# Changing an antibody Fv against a molybdopterin synthase subunit

The target was the molybdopterin synthase sulfur carrier subunit from Pseudomonadota, a small protein that supplies sulfur for making the molybdenum cofactor.

Target sequence: MVKDMNINVKYFASIRDLIGKDSEIFDLNDGADVSDLWDLIIADRNKPAKLLIAVNHEYVGKKHKLKDGDEVAFFPPVTGG

The binder was an antibody Fv with heavy (HC) and light (LC) chains, each numbered sequentially rather than by an antibody scheme.

Starting design: VH: QVQLQESGPGLVKPSETLSLTCTVSGFTSIKADRHWVRQAPGKGLEWLGVIDQDEFTYYNTPFTSRLTISVDTSKNQFSLKLSSVTAADTAVYYCAREEDDDNIHWGQGTLVTVSS VL: EIVLTQSPDFQSVTPKEKVTITCRASQSVLSYLHWYQQKPDQSPKLLIKHASELESGIPSRFSGSGSGTDFTLTINSLEAEDAATYYCQQAFFHPETFGQGTKLEIK

This is the structural model for those sequences.
Amino acid sequence: MVKDMNINVKYFASIRDLIGKDSEIFDLNDGADVSDLWDLIIADRNKPAKLLIAVNHEYVGKKHKLKDGDEVAFFPPVTGG
Amino acid sequence: QVQLQESGPGLVKPSETLSLTCTVSGFTSIKADRHWVRQAPGKGLEWLGVIDQDEFTYYNTPFTSRLTISVDTSKNQFSLKLSSVTAADTAVYYCAREEDDDNIHWGQGTLVTVSS
Amino acid sequence: EIVLTQSPDFQSVTPKEKVTITCRASQSVLSYLHWYQQKPDQSPKLLIKHASELESGIPSRFSGSGSGTDFTLTINSLEAEDAATYYCQQAFFHPETFGQGTKLEIK
């Protein structure tokens, strides 16, 4: 198996509490998108119904293709609005 | 005004597949989570599943092997198929569309009866 | 799965009284808790979103409070039209879940 990408992940707020870490590094195959990354992260945990995702400080959807060296942040939507 | 309308057969035979379509009109946002919820006669609300704005599906645990939710964005429709039905699947079926945390719209509901 | 337990299951109440319905989650859902009213043969009607935000068009006698695991729906000065079944729903985790319902009847 060839892993072509190194992804830097950061977790915020309730997502950080769910995962139990502030950050992680993942190695992914070329062509992986955010949904592939999230499936690895969440594994068998309770899945959040609402998830905001930023790649390199810009909001993206789960189908966003990842590139080597990307910084991916996961956080919950802001409540109260 | 966003409006949702469920359609499909009101009577389904045991062991067959229940198939419903939700037609959506009046929306201004294409980003939506699309839910199916049911309510057996005299019982509470039961969340069945969702197809989210990225078209990923999530199903309630008892239904993971029998339930398929799909979307046809060209027709502004999303659908439910529940296979291998029994009398326990008799319920009013609701579709619901959630544009963001602030906007949730429900259909009127349609009764589906599973009977020989 | 997140279990939502409502209390009470049923309550017969006098008009103009204050009514309190509680919803307890088996683990924290933050503020992702919604309240619905359902009358016979009708679809659920959203009253309160995100624990405490009153939905547009809903009378101000309805209010919601709480966060985490303990939530409350309050009806100040109950009116006859408020006879219905009330459900809480958590929308923080998949699968999303509903409470078992609280039926309010007017004496």
């Amino acid at each position: 198996m060839v892993k072509d990408m190194n992804i830097n992940v950061k977790y915020f707020a309730s997502i950080r509490d769910l995962i139990g870490k502030d950050s992680e590094i993942f190695d992914l195959n070329d062509g992986a998108d955010v949904s592939d990354l999230w499936d690895l992260i969440i594994a068998d945990r309770n899945k959040p119904a609402k998830l905001l995702i930023a790649v390199n400080h810009e909001y993206v959807g789960k189908k966003h293709k990842l590139k080597d060296g990307d910084e991916v942040a996961f956080f919950p939507p802001v409540t109260g609005g | 005004q966003v409006q949702l309308q469920e359609s499909g057969p009101g009577l389904v035979k045991p062991s067959e597949t229940l198939s419903l379509t939700c037609t959506v009109s009046g929306f201004t946002s294409i980003k939506a989570d699309r839910h199916w919820v049911r309510q057996a006669p005299g019982k509470g609300l039961e969340w069945l599943g969702v197809i989210d704005q990225d078209e990923f599906t999530y199903y309630n645990t008892p239904f993971t092997s029998r339930l398929t939710i799909s979307v046809d964005t060209s027709k502004n429709q999303f659908s439910l198929k529940l296979s291998s039905v029994t009398a326990a699947d008799t319920a009013v079926y609701y579709c619901a569309r959630e544009e963001d945390d602030d906007n949730i719209h429900w259909g009127q509901g349609t009764l589906v009866t599973v009977s020989s | 799965e997140i279990v939502l337990t409502q209390s009470p299951d049923f309550q017969s109440v006098t008009p103009k009284e204050k009514v309190t319905i509680t919803c307890r989650a088996s683990q924290s859902v933050l503020s992702y808790l919604h309240w619905y009213q359902q009358k016979p043969d009708q679809s659920p009607k959203l009253l309160i979103k995100h624990a405490s935000e009153l939905e547009s068009g809903i009378p101000s006698r309805f209010s919601g409070s709480g966060s985490g695991t303990d939530f409350t729906l309050t009806i100040n000065s109950l009116e006859a039209e408020d006879a219905a079944t009330y459900y809480c729903q958590q929308a923080f985790f998949h699968p999303e879940t509903f409470g078992q319902g609280t039926k309010l009847e007017i004496k």

The site lay mostly on target loops, around Asn46 to Lys50, Gly61 to Lys63 and the tail from Pro76 onward, with helical residues such as Ser14 and Ser35 alongside. Every structure and binding outcome described here was computed rather than measured.

1. Following HC E98D, the target was predicted to be bound about as well as by the starting design. Both Glu and Asp at this CDR-H3 position formed a salt bridge with target Lys50, suggesting that the shorter acid reached far enough. The change was not kept.

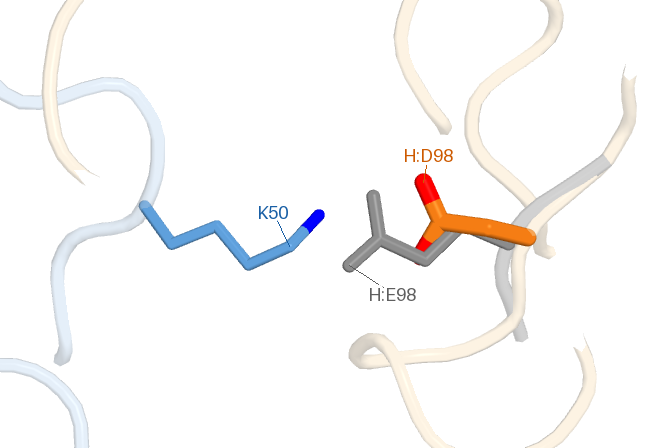
HC E98D beside target Lys50, with the old side chain gray, the new one orange and the target blue. The close-ups each come from a single predicted structure, whose polar contacts are dashed; the text goes by what most predictions agree on, which may be fewer bonds.

2. HC Y58M, in CDR-H2, was modelled as an affinity-neutral change. Tyr had hydrogen-bonded to target Lys62, whereas Met lay against target Lys47, perhaps trading one modest contact for another. Tyr stayed.

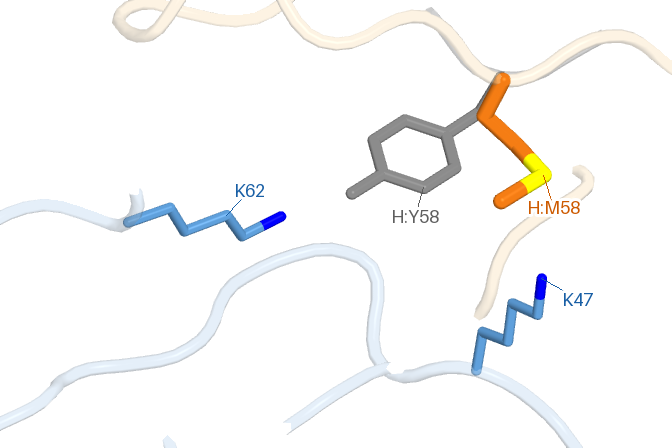
HC Y58M with target Lys47 and Lys62.

3. HC D102H, compared with the best design so far, was predicted to preserve affinity. This CDR-H3 Asp had no lasting contact with the target, and His only grazed target Gly80 and Gly81. The mutant was set aside.

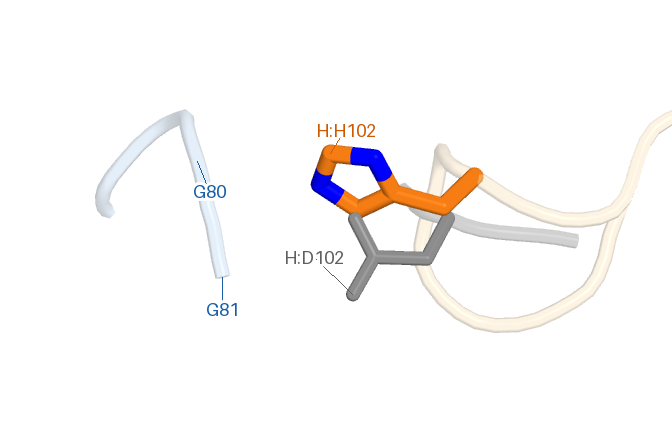
HC D102H with target Gly80 and Gly81.

4. For HC D52K, the predicted outcome was a large loss of affinity. The CDR-H2 Asp had formed a salt bridge with target Lys62, so reversing its charge probably turned attraction into repulsion. The mutant could not be placed reliably on the target and was dropped.

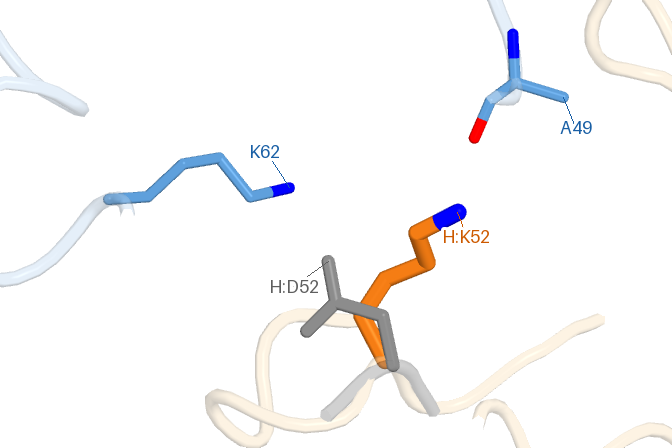
HC D52K laid onto the earlier design's pose, with target Ala49 and Lys62.

5. Following HC D33E, computed binding was essentially unaltered. The CDR-H1 Asp had formed a salt bridge with target Lys50, while Glu merely brushed that residue and Ala49. The contacts did not explain why losing the bridge cost so little. Asp was retained.

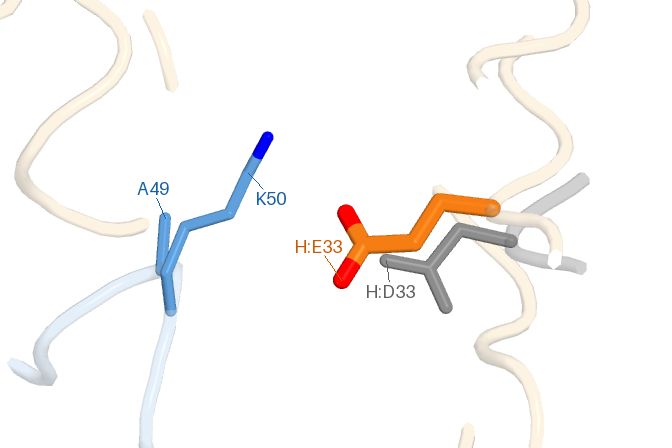
HC D33E with target Ala49 and Lys50.

6. With HC D101E, the target was expected to be bound about as well as by the best design so far. This CDR-H3 Asp had scarcely reached target Val78. The longer Glu rested against target Lys50 and Pro77, without evident benefit, and was not adopted.

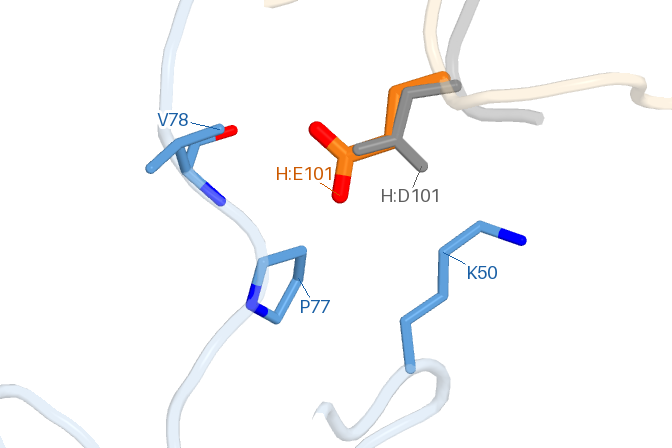
HC D101E with target Lys50, Pro77 and Val78.

7. HC D54S was an affinity-reducing change in the predictions. The CDR-H2 Asp had nestled against target Gly61 and Lys62 and hydrogen-bonded to the Lys62 backbone, while its own backbone bonded to target Lys63. The mutant had no dependable pose, but a small neutral Ser plausibly suited this basic loop less well. Asp stayed.

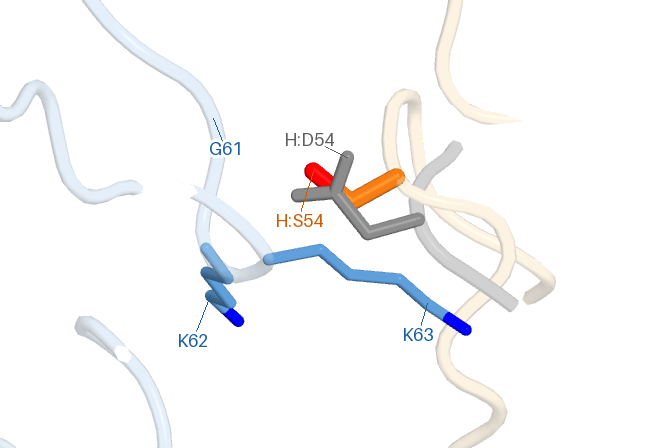
HC D54S with target Gly61, Lys62 and Lys63.

8. HC F56P was predicted to reduce affinity sharply. The CDR-H2 ring had lain against target Ser35, Lys62 and Lys63. Proline offers no such broad face and restricts the backbone, and either effect might have mattered. The mutant's placement was uncertain, and it was discarded.

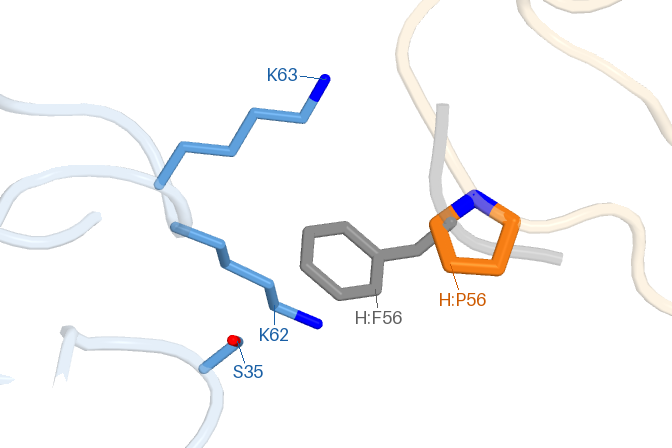
HC F56P with target Ser35, Lys62 and Lys63.

9. For HC T28V, the prediction was no appreciable change in affinity. Neither residue at this CDR-H1 position engaged the target consistently, which probably explained the indifference. Thr remained.

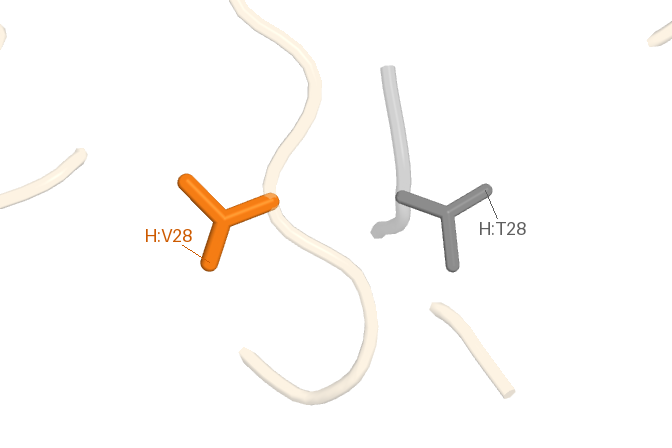
HC T28V, with the old binder laid onto the new pose and no target residue near enough to draw.

10. Following LC L30Y, predicted binding was enhanced. Both side chains at this CDR-L1 position pressed against target Ser14. The larger Tyr may have covered that helical surface more fully, although the contacts alone did not show why it helped. This mutant became the best design so far.

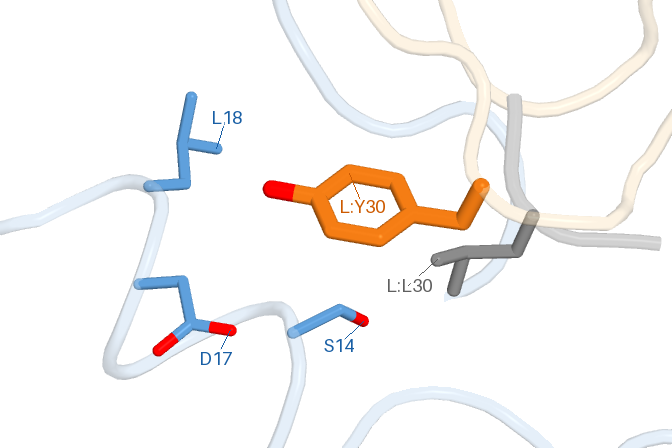
LC L30Y with target Ser14, Asp17 and Leu18.

11. With LC F92Y and LC E96L together, the target was predicted to be bound better than by the best design so far. In CDR-L3, Tyr92 kept the packing against target Ser14 and the backbone hydrogen bond with target Ala49, and added a hydrogen bond to Ser14. LC Glu96 had rested on Ala49, which Leu only skimmed. The new hydroxyl or the removal of a charge beside a nonpolar residue could have helped, but neither was tested alone. Both changes were carried forward.

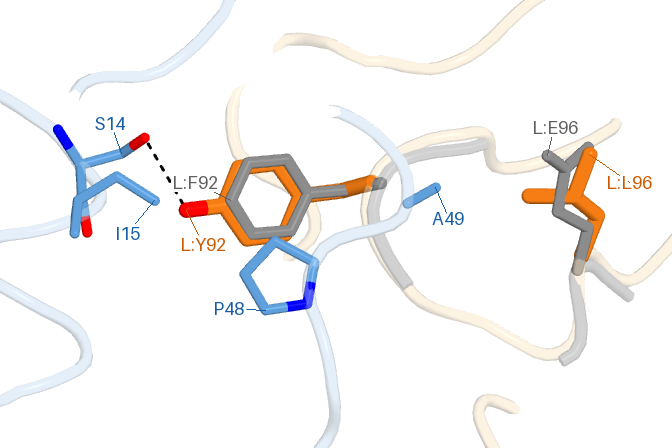
LC F92Y and E96L with target Ser14, Ile15, Pro48 and Ala49.

12. LC Y30K was computed to be affinity-neutral. Like Tyr, Lys lay against target Ser14, and it added a salt bridge with target Asp17. However, the hydrogen bonds from LC Tyr32 to target Pro77 and from LC Tyr92 to Ser14 disappeared, so gains and losses may have cancelled. Tyr was kept.

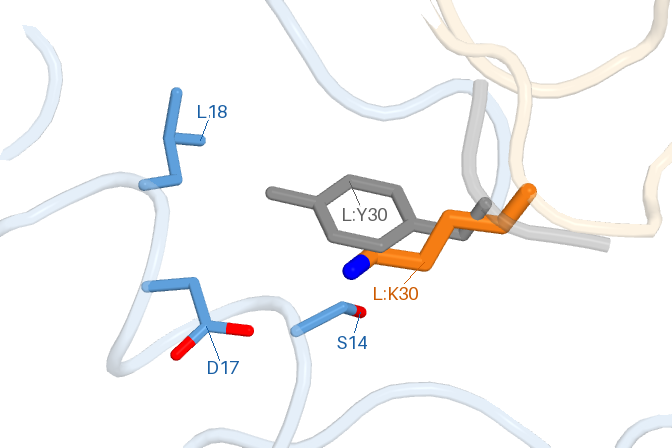
LC Y30K with target Ser14, Asp17 and Leu18.

13. HC E98S, compared with the best design so far, was predicted to reduce affinity. Ser gave up the salt bridge with target Lys50 and found no stable contact. HC Asp100 paired with the lysine instead, apparently without making up the loss. Since Asp had been tolerated at HC position 98, charge there seemed to matter more than length. Glu stayed.

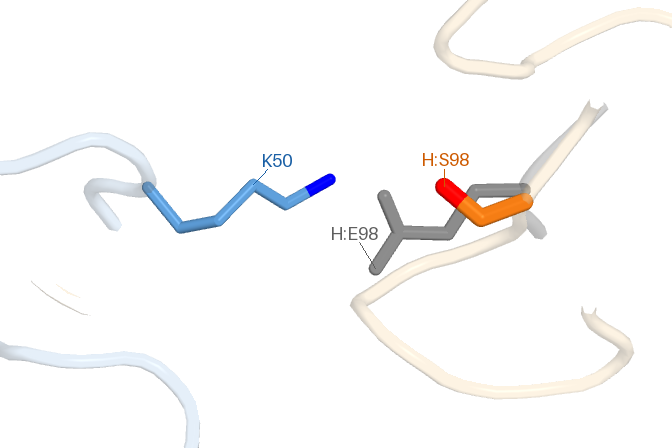
HC E98S with target Lys50.

14. For HC D52Q with LC H94M, the predicted outcome was a loss of affinity. Gln exchanged the salt bridge with target Lys62 for a hydrogen bond to the target Ala49 backbone, and nearby HC Asp54 lost part of its hold on the basic loop. Met, in CDR-L3, kept the contacts His had made with target Lys47 and Ala49. The HC change was therefore the likelier cause, though it was not isolated. Neither was kept.

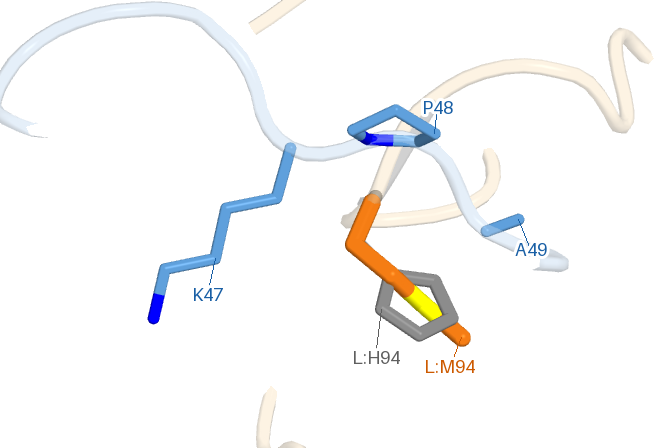
LC H94M with target Lys47, Pro48 and Ala49.

15. Following LC H94L, modelled binding was enhanced. Leu preserved the backbone hydrogen bond with target Lys47 and the contact with target Ala49, and also packed against Lys47. HC Tyr58 left target Lys62 to lean on Lys47 as well, and LC Tyr32 settled against target Pro77. Better nonpolar packing, including along the lysine's hydrocarbon stem, was a plausible reason. This mutant became the best design so far.

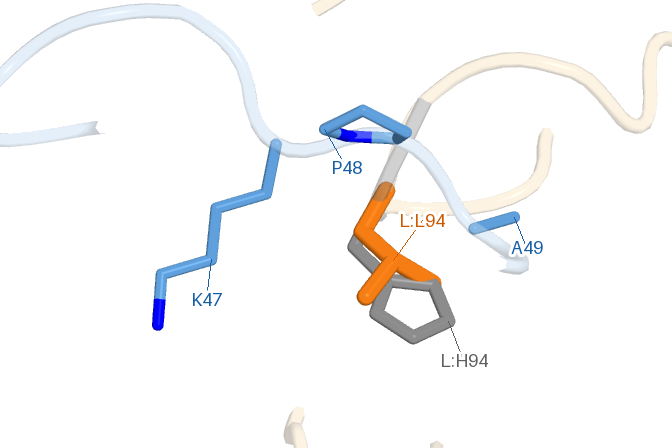
LC H94L with target Lys47, Pro48 and Ala49.

16. With LC Y30E and LC F93E, the target was predicted to be bound far worse than by the best design so far. LC Glu30 hardly reached target Ser14, and LC Tyr92 lost both its packing and its hydrogen bond there. In CDR-L3, Glu93 still touched target Asn46, as Phe had. Replacing two rings with acids probably sacrificed nonpolar surface and may have brought repulsion from target Asp17. The effects could not be separated, and both changes were rejected.

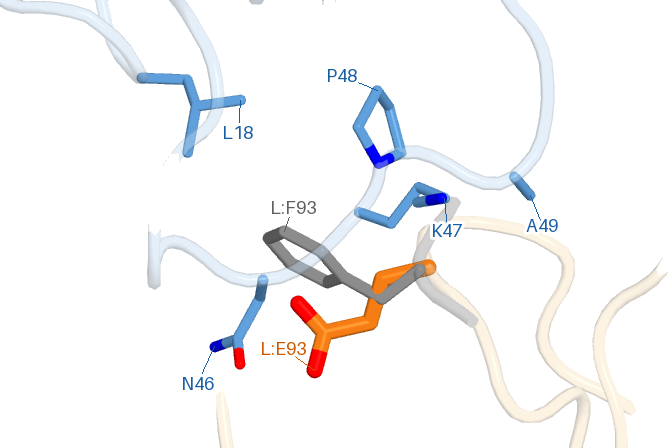
LC F93E with target Leu18 and Asn46 to Ala49.

17. LC Y32T was modelled as an affinity-neutral change. The CDR-L1 Tyr had hydrogen-bonded to the target Pro77 backbone and lain against Pro77 and Thr79. Thr made no persistent contact, and LC Glu53 also let go of target Gly80. These tail contacts may therefore have contributed little. Tyr was retained.

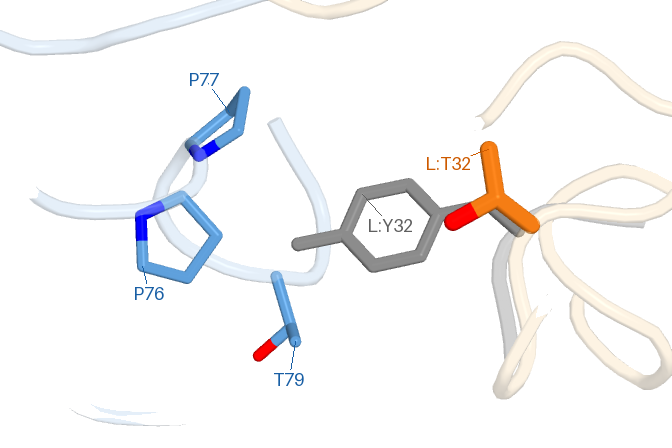
LC Y32T with target Pro76, Pro77 and Thr79.

The best design overall was mutant 15, carrying LC L30Y, F92Y, E96L and H94L with an unchanged HC. It was predicted to bind far better than the start, and its interface was modelled with moderate confidence.

Final design: VH: QVQLQESGPGLVKPSETLSLTCTVSGFTSIKADRHWVRQAPGKGLEWLGVIDQDEFTYYNTPFTSRLTISVDTSKNQFSLKLSSVTAADTAVYYCAREEDDDNIHWGQGTLVTVSS VL: EIVLTQSPDFQSVTPKEKVTITCRASQSVYSYLHWYQQKPDQSPKLLIKHASELESGIPSRFSGSGSGTDFTLTINSLEAEDAATYYCQQAYFLPLTFGQGTKLEIK

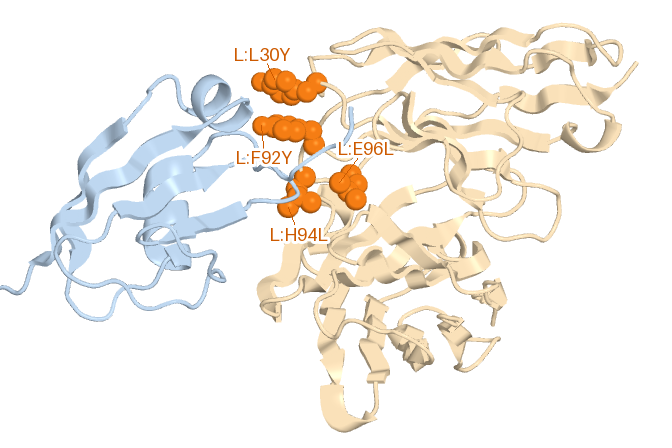
The whole final complex, with the target pale blue, the binder pale orange and side chains that differ from the start as orange spheres.

Against this target, the predictions favored an acidic HC surface facing the lysines: an acid at HC 98 for target Lys50, and HC Asp52 and Asp54, supported by the ring of HC Phe56, for the target's Gly61 to Lys63 loop. On the LC, they favored Tyr or Lys at position 30 against target Ser14, Tyr92 together with Leu96, and a nonpolar Leu94 against target Lys47 and Ala49, with LC 92 and 94 also supplying backbone hydrogen bonds. Extra contact from HC 101 or 102 brought no predicted benefit, and the LC Tyr32 ring appeared dispensable. The predictions argued against reversing the charge at HC 52, replacing the acids at HC 54 or 98 with Ser, putting proline at HC 56, and placing acids at LC 30 and 93 together.